Substitutions in a minibinder against the Lysobacter Rho-binding antiterminator

The target is the Rho-binding antiterminator from Lysobacter: MRCAPLAGSSPGQPRGELTMTRTYVPIDCEFHDVLEAAATLRRIVAIDHLDDGGNRRVVDARIADLFARDGAEYMRLDDGSLIRLDRIVSIDDAQRSAFERAPA

The starting minibinder: NPHFNFYAFLREQGVSAYDFRRRLREFLDEVEEPSLEKIREFLREFLRERGVSPENIERFADNFLDKYGDILLQ

Predicted starting complex, target first:
Amino acid sequence: MRCAPLAGSSPGQPRGELTMTRTYVPIDCEFHDVLEAAATLRRIVAIDHLDDGGNRRVVDARIADLFARDGAEYMRLDDGSLIRLDRIVSIDDAQRSAFERAPA
Amino acid sequence: NPHFNFYAFLREQGVSAYDFRRRLREFLDEVEEPSLEKIREFLREFLRERGVSPENIERFADNFLDKYGDILLQ
Repeated sequence: MRCAPLAGSSPGQPRGELTMTRTYVPIDCEFHDVLEAAATLRRIVAIDHLDDGGNRRVVDARIADLFARDGAEYMRLDDGSLIRLDRIVSIDDAQRSAFERAPA
Repeated sequence: NPHFNFYAFLREQGVSAYDFRRRLREFLDEVEEPSLEKIREFLREFLRERGVSPENIERFADNFLDKYGDILLQ
């Protein structure tokens, strides 16, 4: 099940999708809830994701915000950087793919 | 209720997830000696102010605290 886009986008966000050629695919609602909880808890989490060049990266950061822009959804980290939600591989031990495969 | 979707629930009730995160964060930053009871009271007031029925408030609070209560108190 796909979630509706987030509300509450902030003015002055960085430029839109820089090098993205793939159309954004909304993530599963249950995984989205994991991200919302992490943002709410303000914990430092290990975020495994694909960068603009398609390279796997892991960063330890707090999720400062979750928002929608130009038909895609992003997380903003506490250092100001952005990660498109469909580029996330995992947050701590929560694998995004596990939510995409299992029906509720 | 491991499959309770909090984001979808808030949206169905007309409640902003952004507003919820901001208000809960402010509450947790300010509250002395956080406890499940204090968080539940916050959830009740927050949702009541936004027109959520008492039944739906308790469903949300029960599921939210069941899943995140211990984590929030760590």

Every structure and outcome here is a computed prediction, not a laboratory measurement.

1. Problem: Binder Pro2 sits in a loop, with no steady target contact. Does Pro2→Arg at least match the reference, our best design so far? Solution: Yes, predicted binding is about the same. Arginine makes no steady contact either, which probably explains the tie. The starting design remains the reference.

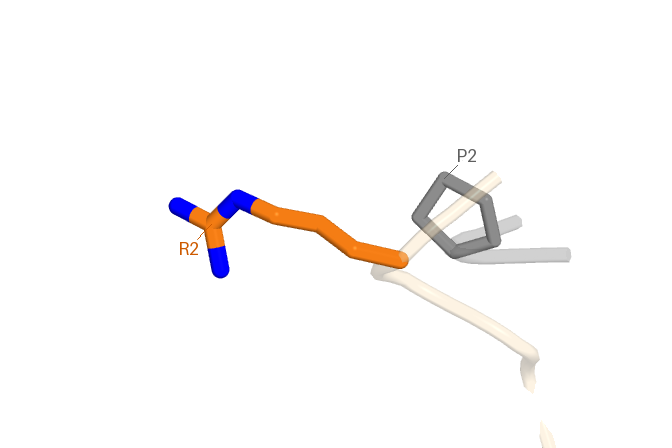
Pro2→Arg, with the old side chain gray and the new one orange; target residues, blue in close-ups, are too distant to appear. Here and below, any dashes link polar atoms that lie close in one sampled model; the text follows the consensus of the predictions, so the two can differ.

2. Problem: Arg21, in binder helix 2, forms salt bridges with target Glu36 and Asp65, touches Ala39 and hydrogen-bonds to the Leu66 backbone. Is Arg21→Ile affinity-enhancing, affinity-reducing or neutral? Solution: Affinity-reducing, by prediction, with no reliable pose. Isoleucine presumably gives up the polar contacts without offering enough in return.

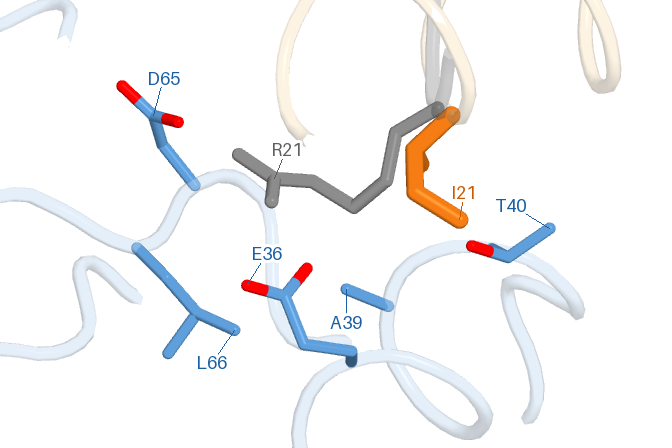
Arg21→Ile, overlaid on the reference pose, with target Glu36, Ala39, Thr40, Asp65 and Leu66.

3. Problem: Leu72, in binder helix 4, rests against target Leu41. Should we worry that Leu72→Lys might wreck binding? Solution: Yes, predicted binding is far worse, and the binder's placement becomes uncertain. A charged lysine is probably a poor partner for the target's nonpolar leucine.

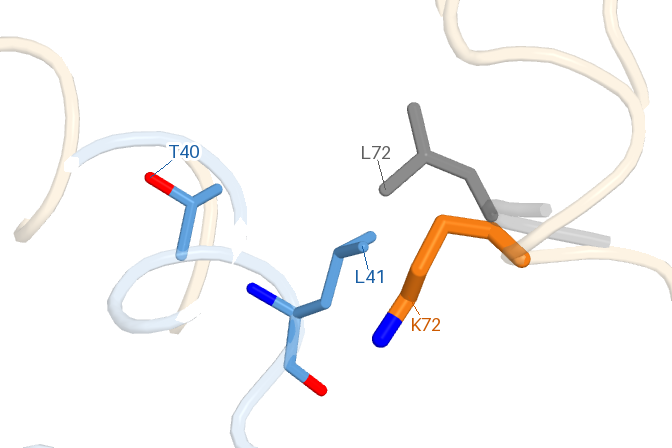
Leu72→Lys, overlaid on the reference pose, with target Thr40 and Leu41.

4. Problem: Tyr7, in binder helix 1, touches target Cys3 and His32, and its backbone hydrogen-bonds to Asp33. Tyr68, in binder helix 4, meets target Ala37. Does Tyr7→Lys with Tyr68→His improve, impair or maintain binding? Solution: It is predicted to impair binding, and no dependable pose emerges. Lost tyrosine packing may be responsible, but this round cannot separate the substitutions.

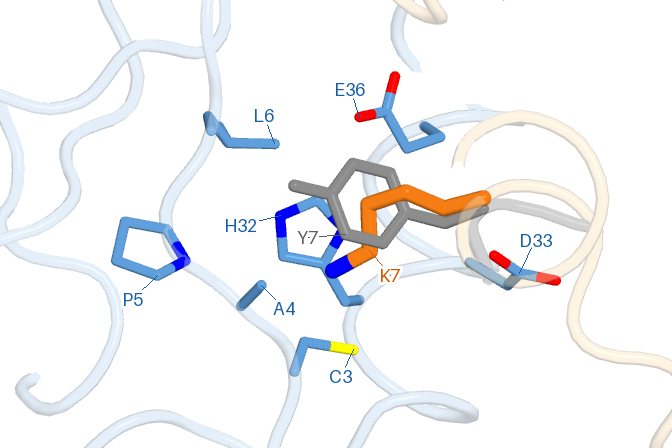
Tyr7→Lys, overlaid on the reference pose, with target Cys3, Ala4, Pro5, Leu6, His32, Asp33 and Glu36.

5. Problem: In binder helix 1, Phe6 meets target Asp33 through packing and a backbone hydrogen bond, while binder Arg11 grazes target Cys3 and Ala4. Would Phe6→Arg with Arg11→Lys bind better or worse? Solution: Worse than the reference, the prediction says. With two changes and no trustworthy pose, the cause stays open.

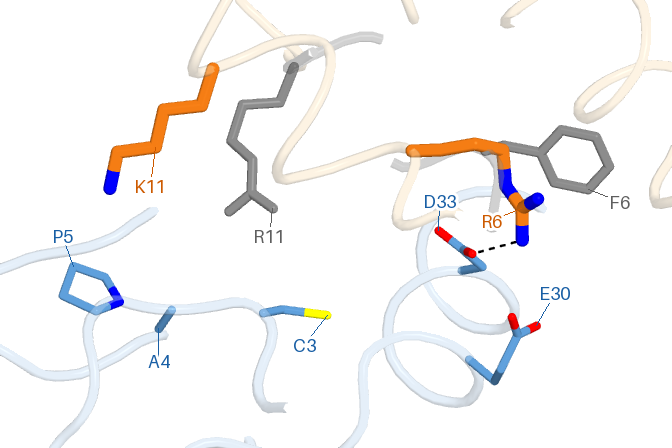
Phe6→Arg and Arg11→Lys, with target Cys3, Ala4, Pro5, Glu30 and Asp33.

6. Problem: Ile71, in binder helix 4, leans on target Leu41. We need a binder at least as good as the reference. Does Ile71→Glu clear that bar? Solution: Yes, it surpasses it in predicted binding and becomes the reference. Glutamate keeps the packing and adds a salt bridge to target Arg43, the likely source of the gain.

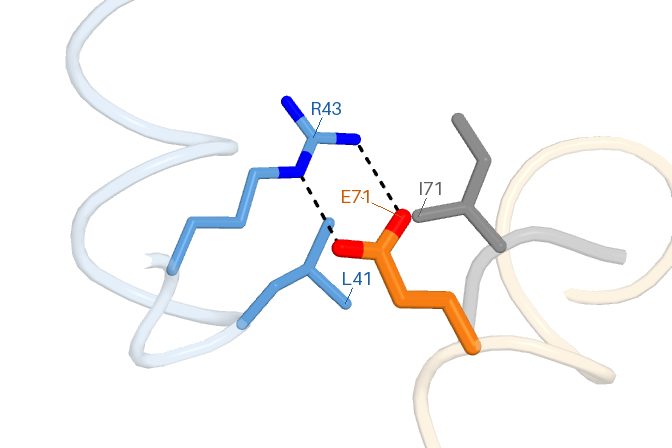
Ile71→Glu, with target Leu41 and Arg43.

7. Problem: Binder Arg21 still pairs with target Glu36 and Asp65, and touches Ala39 and Thr40. How would you classify Arg21→Phe? Solution: Strongly affinity-enhancing in the prediction, so it becomes the reference. Phenylalanine lies against target Glu36 and the pose shifts. Binder Asn5 gains hydrogen bonds to target Cys29 and Asp33, while binder Tyr7 loses some packing. The ring may suit this surface better than branched isoleucine, and binder Arg25 now pairs with both acids, plausibly covering for the lost charge.

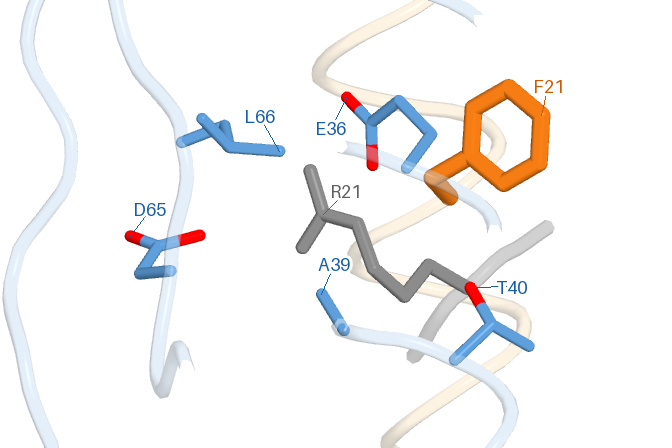
Arg21→Phe, with target Glu36, Ala39, Thr40, Asp65 and Leu66.

8. Problem: Binder Tyr7 now touches target Cys3, Cys29 and His32, and hydrogen-bonds to Glu73 and, through its backbone, Asp33. Is Tyr7→Phe cause for worry? Solution: Yes, predicted binding drops sharply, leaving no reliable pose. Only the hydroxyl is removed, suggesting that its bond to target Glu73 matters.

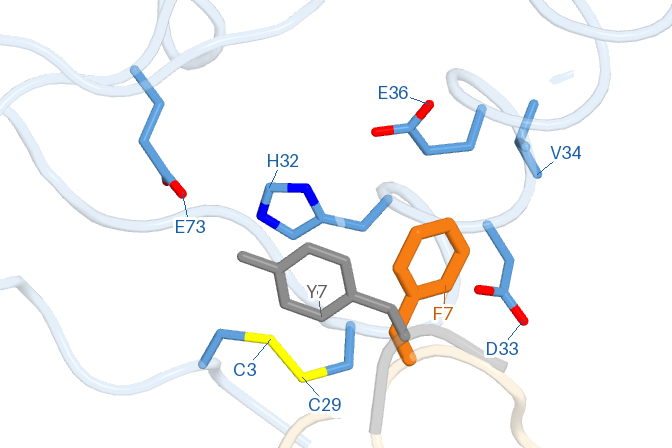
Tyr7→Phe, overlaid on the reference pose, with target residues including Cys3, Cys29, His32, Asp33 and Glu73.

9. Problem: Tyr18, in binder helix 2, lies across target Leu66, Phe67, Ala68 and Glu73, hydrogen-bonding to the last. What do you estimate Tyr18→Arg does to binding? Solution: It is expected to impair it greatly, and the pose is uncertain. Arginine could pair with glutamate, but probably cannot replace a ring on this largely nonpolar strand surface.

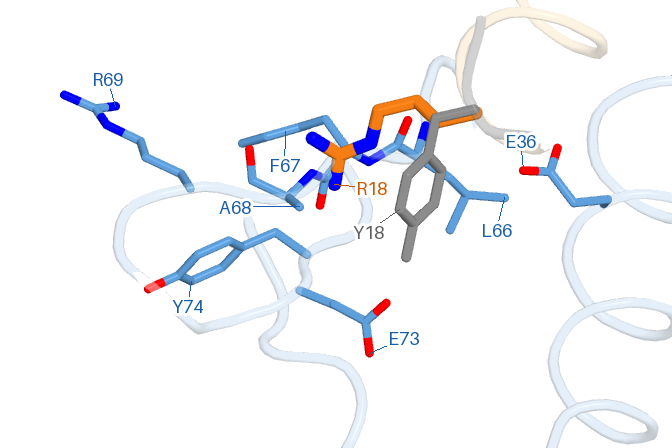
Tyr18→Arg, overlaid on the reference pose, with target residues including Leu66, Phe67, Ala68 and Glu73.

10. Problem: Arg25, in binder helix 2, forms salt bridges with target Glu36 and Asp65 and touches Ala39 and Thr40. Would Arg25→His bind better or worse? Solution: Far worse, by prediction, with no dependable pose. Histidine, shorter and mostly uncharged, probably cannot bridge both acids.

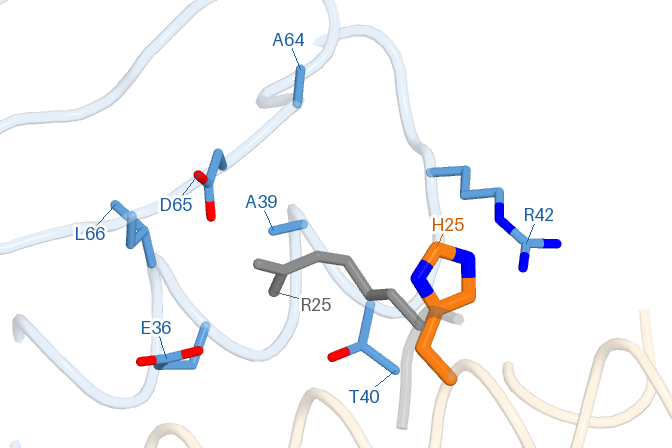
Arg25→His, with target residues including Glu36, Ala39, Thr40, Arg42 and Asp65.

11. Problem: Take the same binder Arg25, paired with the same target acids. Does Arg25→Leu at least equal the reference? Solution: No, predicted binding falls far short, and the placement is unresolved. Leucine offers packing without charge, so both replacements suggest a need for arginine's reach and positive charge.

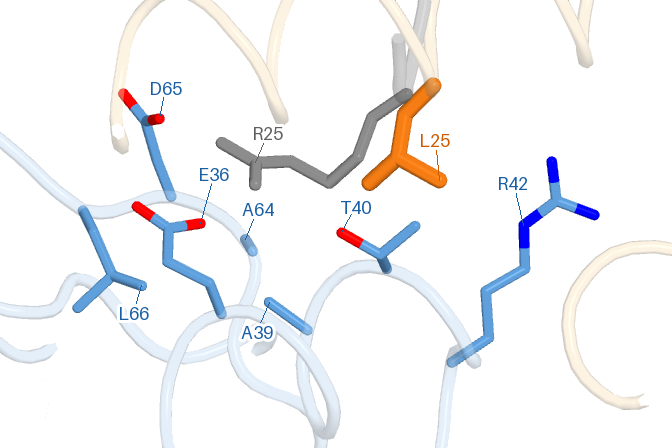
Arg25→Leu, overlaid on the reference pose, with target residues including Glu36, Ala39, Thr40 and Asp65.

12. Problem: Binder Glu71 touches target Leu41 and pairs with Arg43. Is Glu71→Ile enhancing, reducing or neutral? Solution: It greatly reduces predicted affinity, and no trustworthy pose remains. This reversal agrees with round 6: an acid seems to suit this spot better than a purely nonpolar side chain.

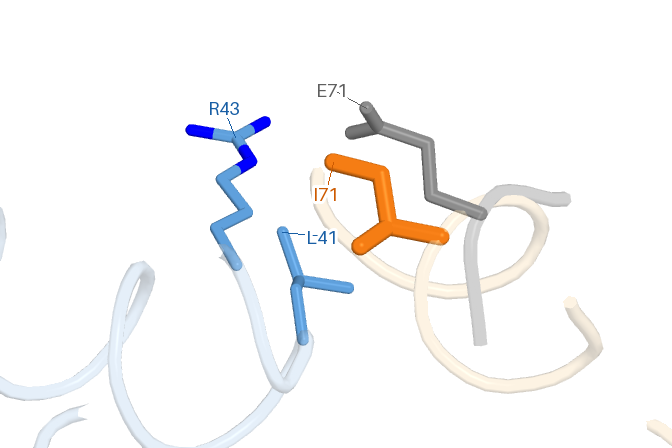
Glu71→Ile, overlaid on the reference pose, with target Leu41 and Arg43.

13. Problem: Asn5, in a binder loop, touches target Cys29 and hydrogen-bonds to its backbone and to Asp33. Should Asn5→Phe worry us? Solution: No, predicted binding is about the same, and the reference stays. Phenylalanine rests on target Glu30, while binder Tyr68 leaves target Leu41. The new packing may offset the lost contacts.

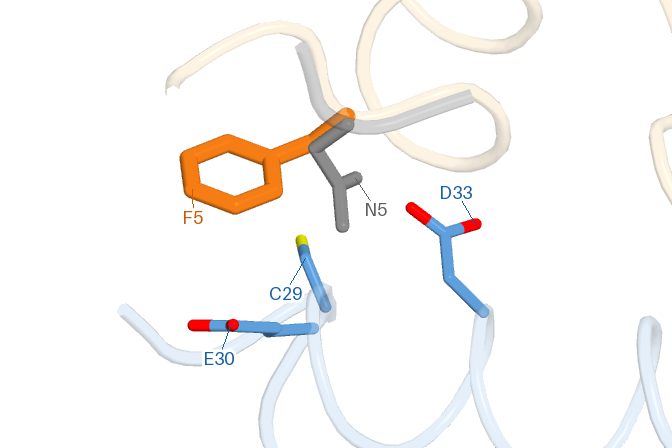
Asn5→Phe, with target Cys29, Glu30 and Asp33.

14. Problem: Binder Asn5 bonds to target Cys29 and Asp33, and binder Phe6 meets that aspartate through packing and a backbone hydrogen bond. Does Asn5→Gly with Phe6→Pro improve, impair or maintain binding? Solution: It improves predicted binding, and both substitutions enter the reference. Glycine only brushes target Asp33, proline packs against it, and binder Tyr68 loses target Ala37 and Leu41. These contacts do not explain the gain. The pair may favor the start of helix 1, but neither earns credit alone.

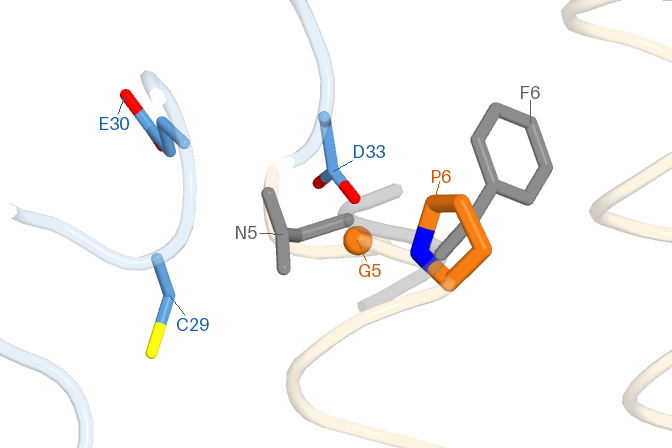
Asn5→Gly and Phe6→Pro, with target Cys29, Glu30 and Asp33.

15. Problem: Binder Tyr7 touches target Cys3 and His32 and bonds to Asp33 and Glu73. Binder Arg25 bridges target Glu36 and Asp65 and touches Ala39, Thr40 and the like-charged Arg42. Would Tyr7→Phe with Arg25→His bind better or worse? Solution: Worse, as modelled. In a shifted pose, phenylalanine meets target Glu36, Ala37 and Thr40, while histidine touches target Thr40 and Arg42 and bonds to the Thr40 backbone. New backbone bonds from binder Gly5 and Ala8 to target Asp33 apparently cannot repay the lost salt bridges and hydroxyl bond.

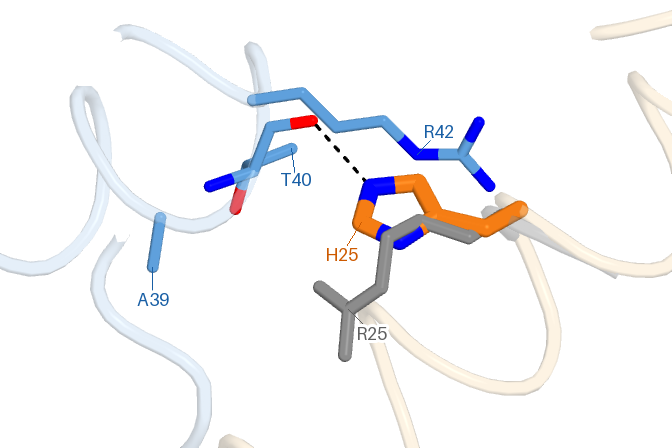
Arg25→His, with the old binder overlaid on the new pose, beside target Ala39, Thr40 and Arg42.

16. Problem: In the reference, binder Tyr7 keeps the contacts just described. Does Tyr7→Phe alone clear the bar? Solution: No, it is predicted to fall far short. The pose shifts, putting the ring against target Asp33 and Ala37. Binder Arg11 gains a salt bridge to target Asp33, but binder Pro6, Ala8 and Tyr18 lose packing. As in round 8, the hydroxyl seems to help hold the pose.

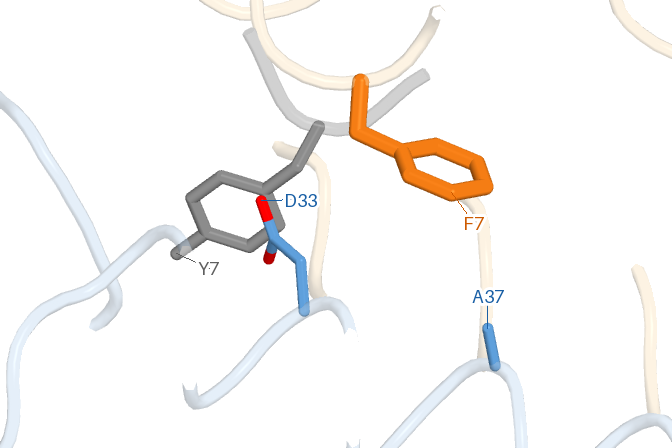
Tyr7→Phe, with the old binder overlaid on the new pose, beside target Asp33 and Ala37.

The best design comes from round 14 and is predicted to bind far better than the start. It carries Asn5→Gly, Phe6→Pro, Arg21→Phe and Ile71→Glu: NPHFGPYAFLREQGVSAYDFFRRLREFLDEVEEPSLEKIREFLREFLRERGVSPENIERFADNFLDKYGDELLQ

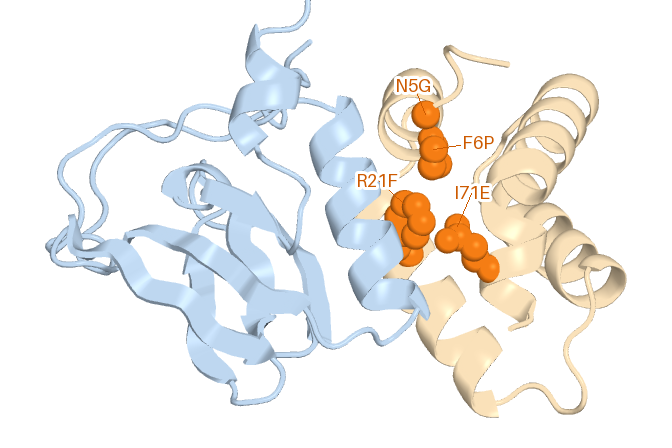
The final complex, with the target pale blue, the binder pale orange and side chains that differ from the start as orange spheres.

What does this target want? The predictions favor tyrosines at binder positions 7 and 18, each packing its ring and hydrogen-bonding to target Glu73. In helix 2 they favor phenylalanine at 21 and arginine at 25, the latter reaching target Glu36 and Asp65. Binder Arg22 and Asp29 add salt bridges to target Asp65 and Arg42, respectively, though no round tests them. Beside target Leu41, the predictions favor binder Leu72 and Glu71, although the glutamate's salt bridge is absent from the final model. Binder Gly5 and Pro6 are favored as a pair.

The predictions argue against removing the hydroxyl at binder position 7, placing positive charge at 18 or 72, using isoleucine at 21 or 71, and trading Arg25 for a shorter, uncharged side chain.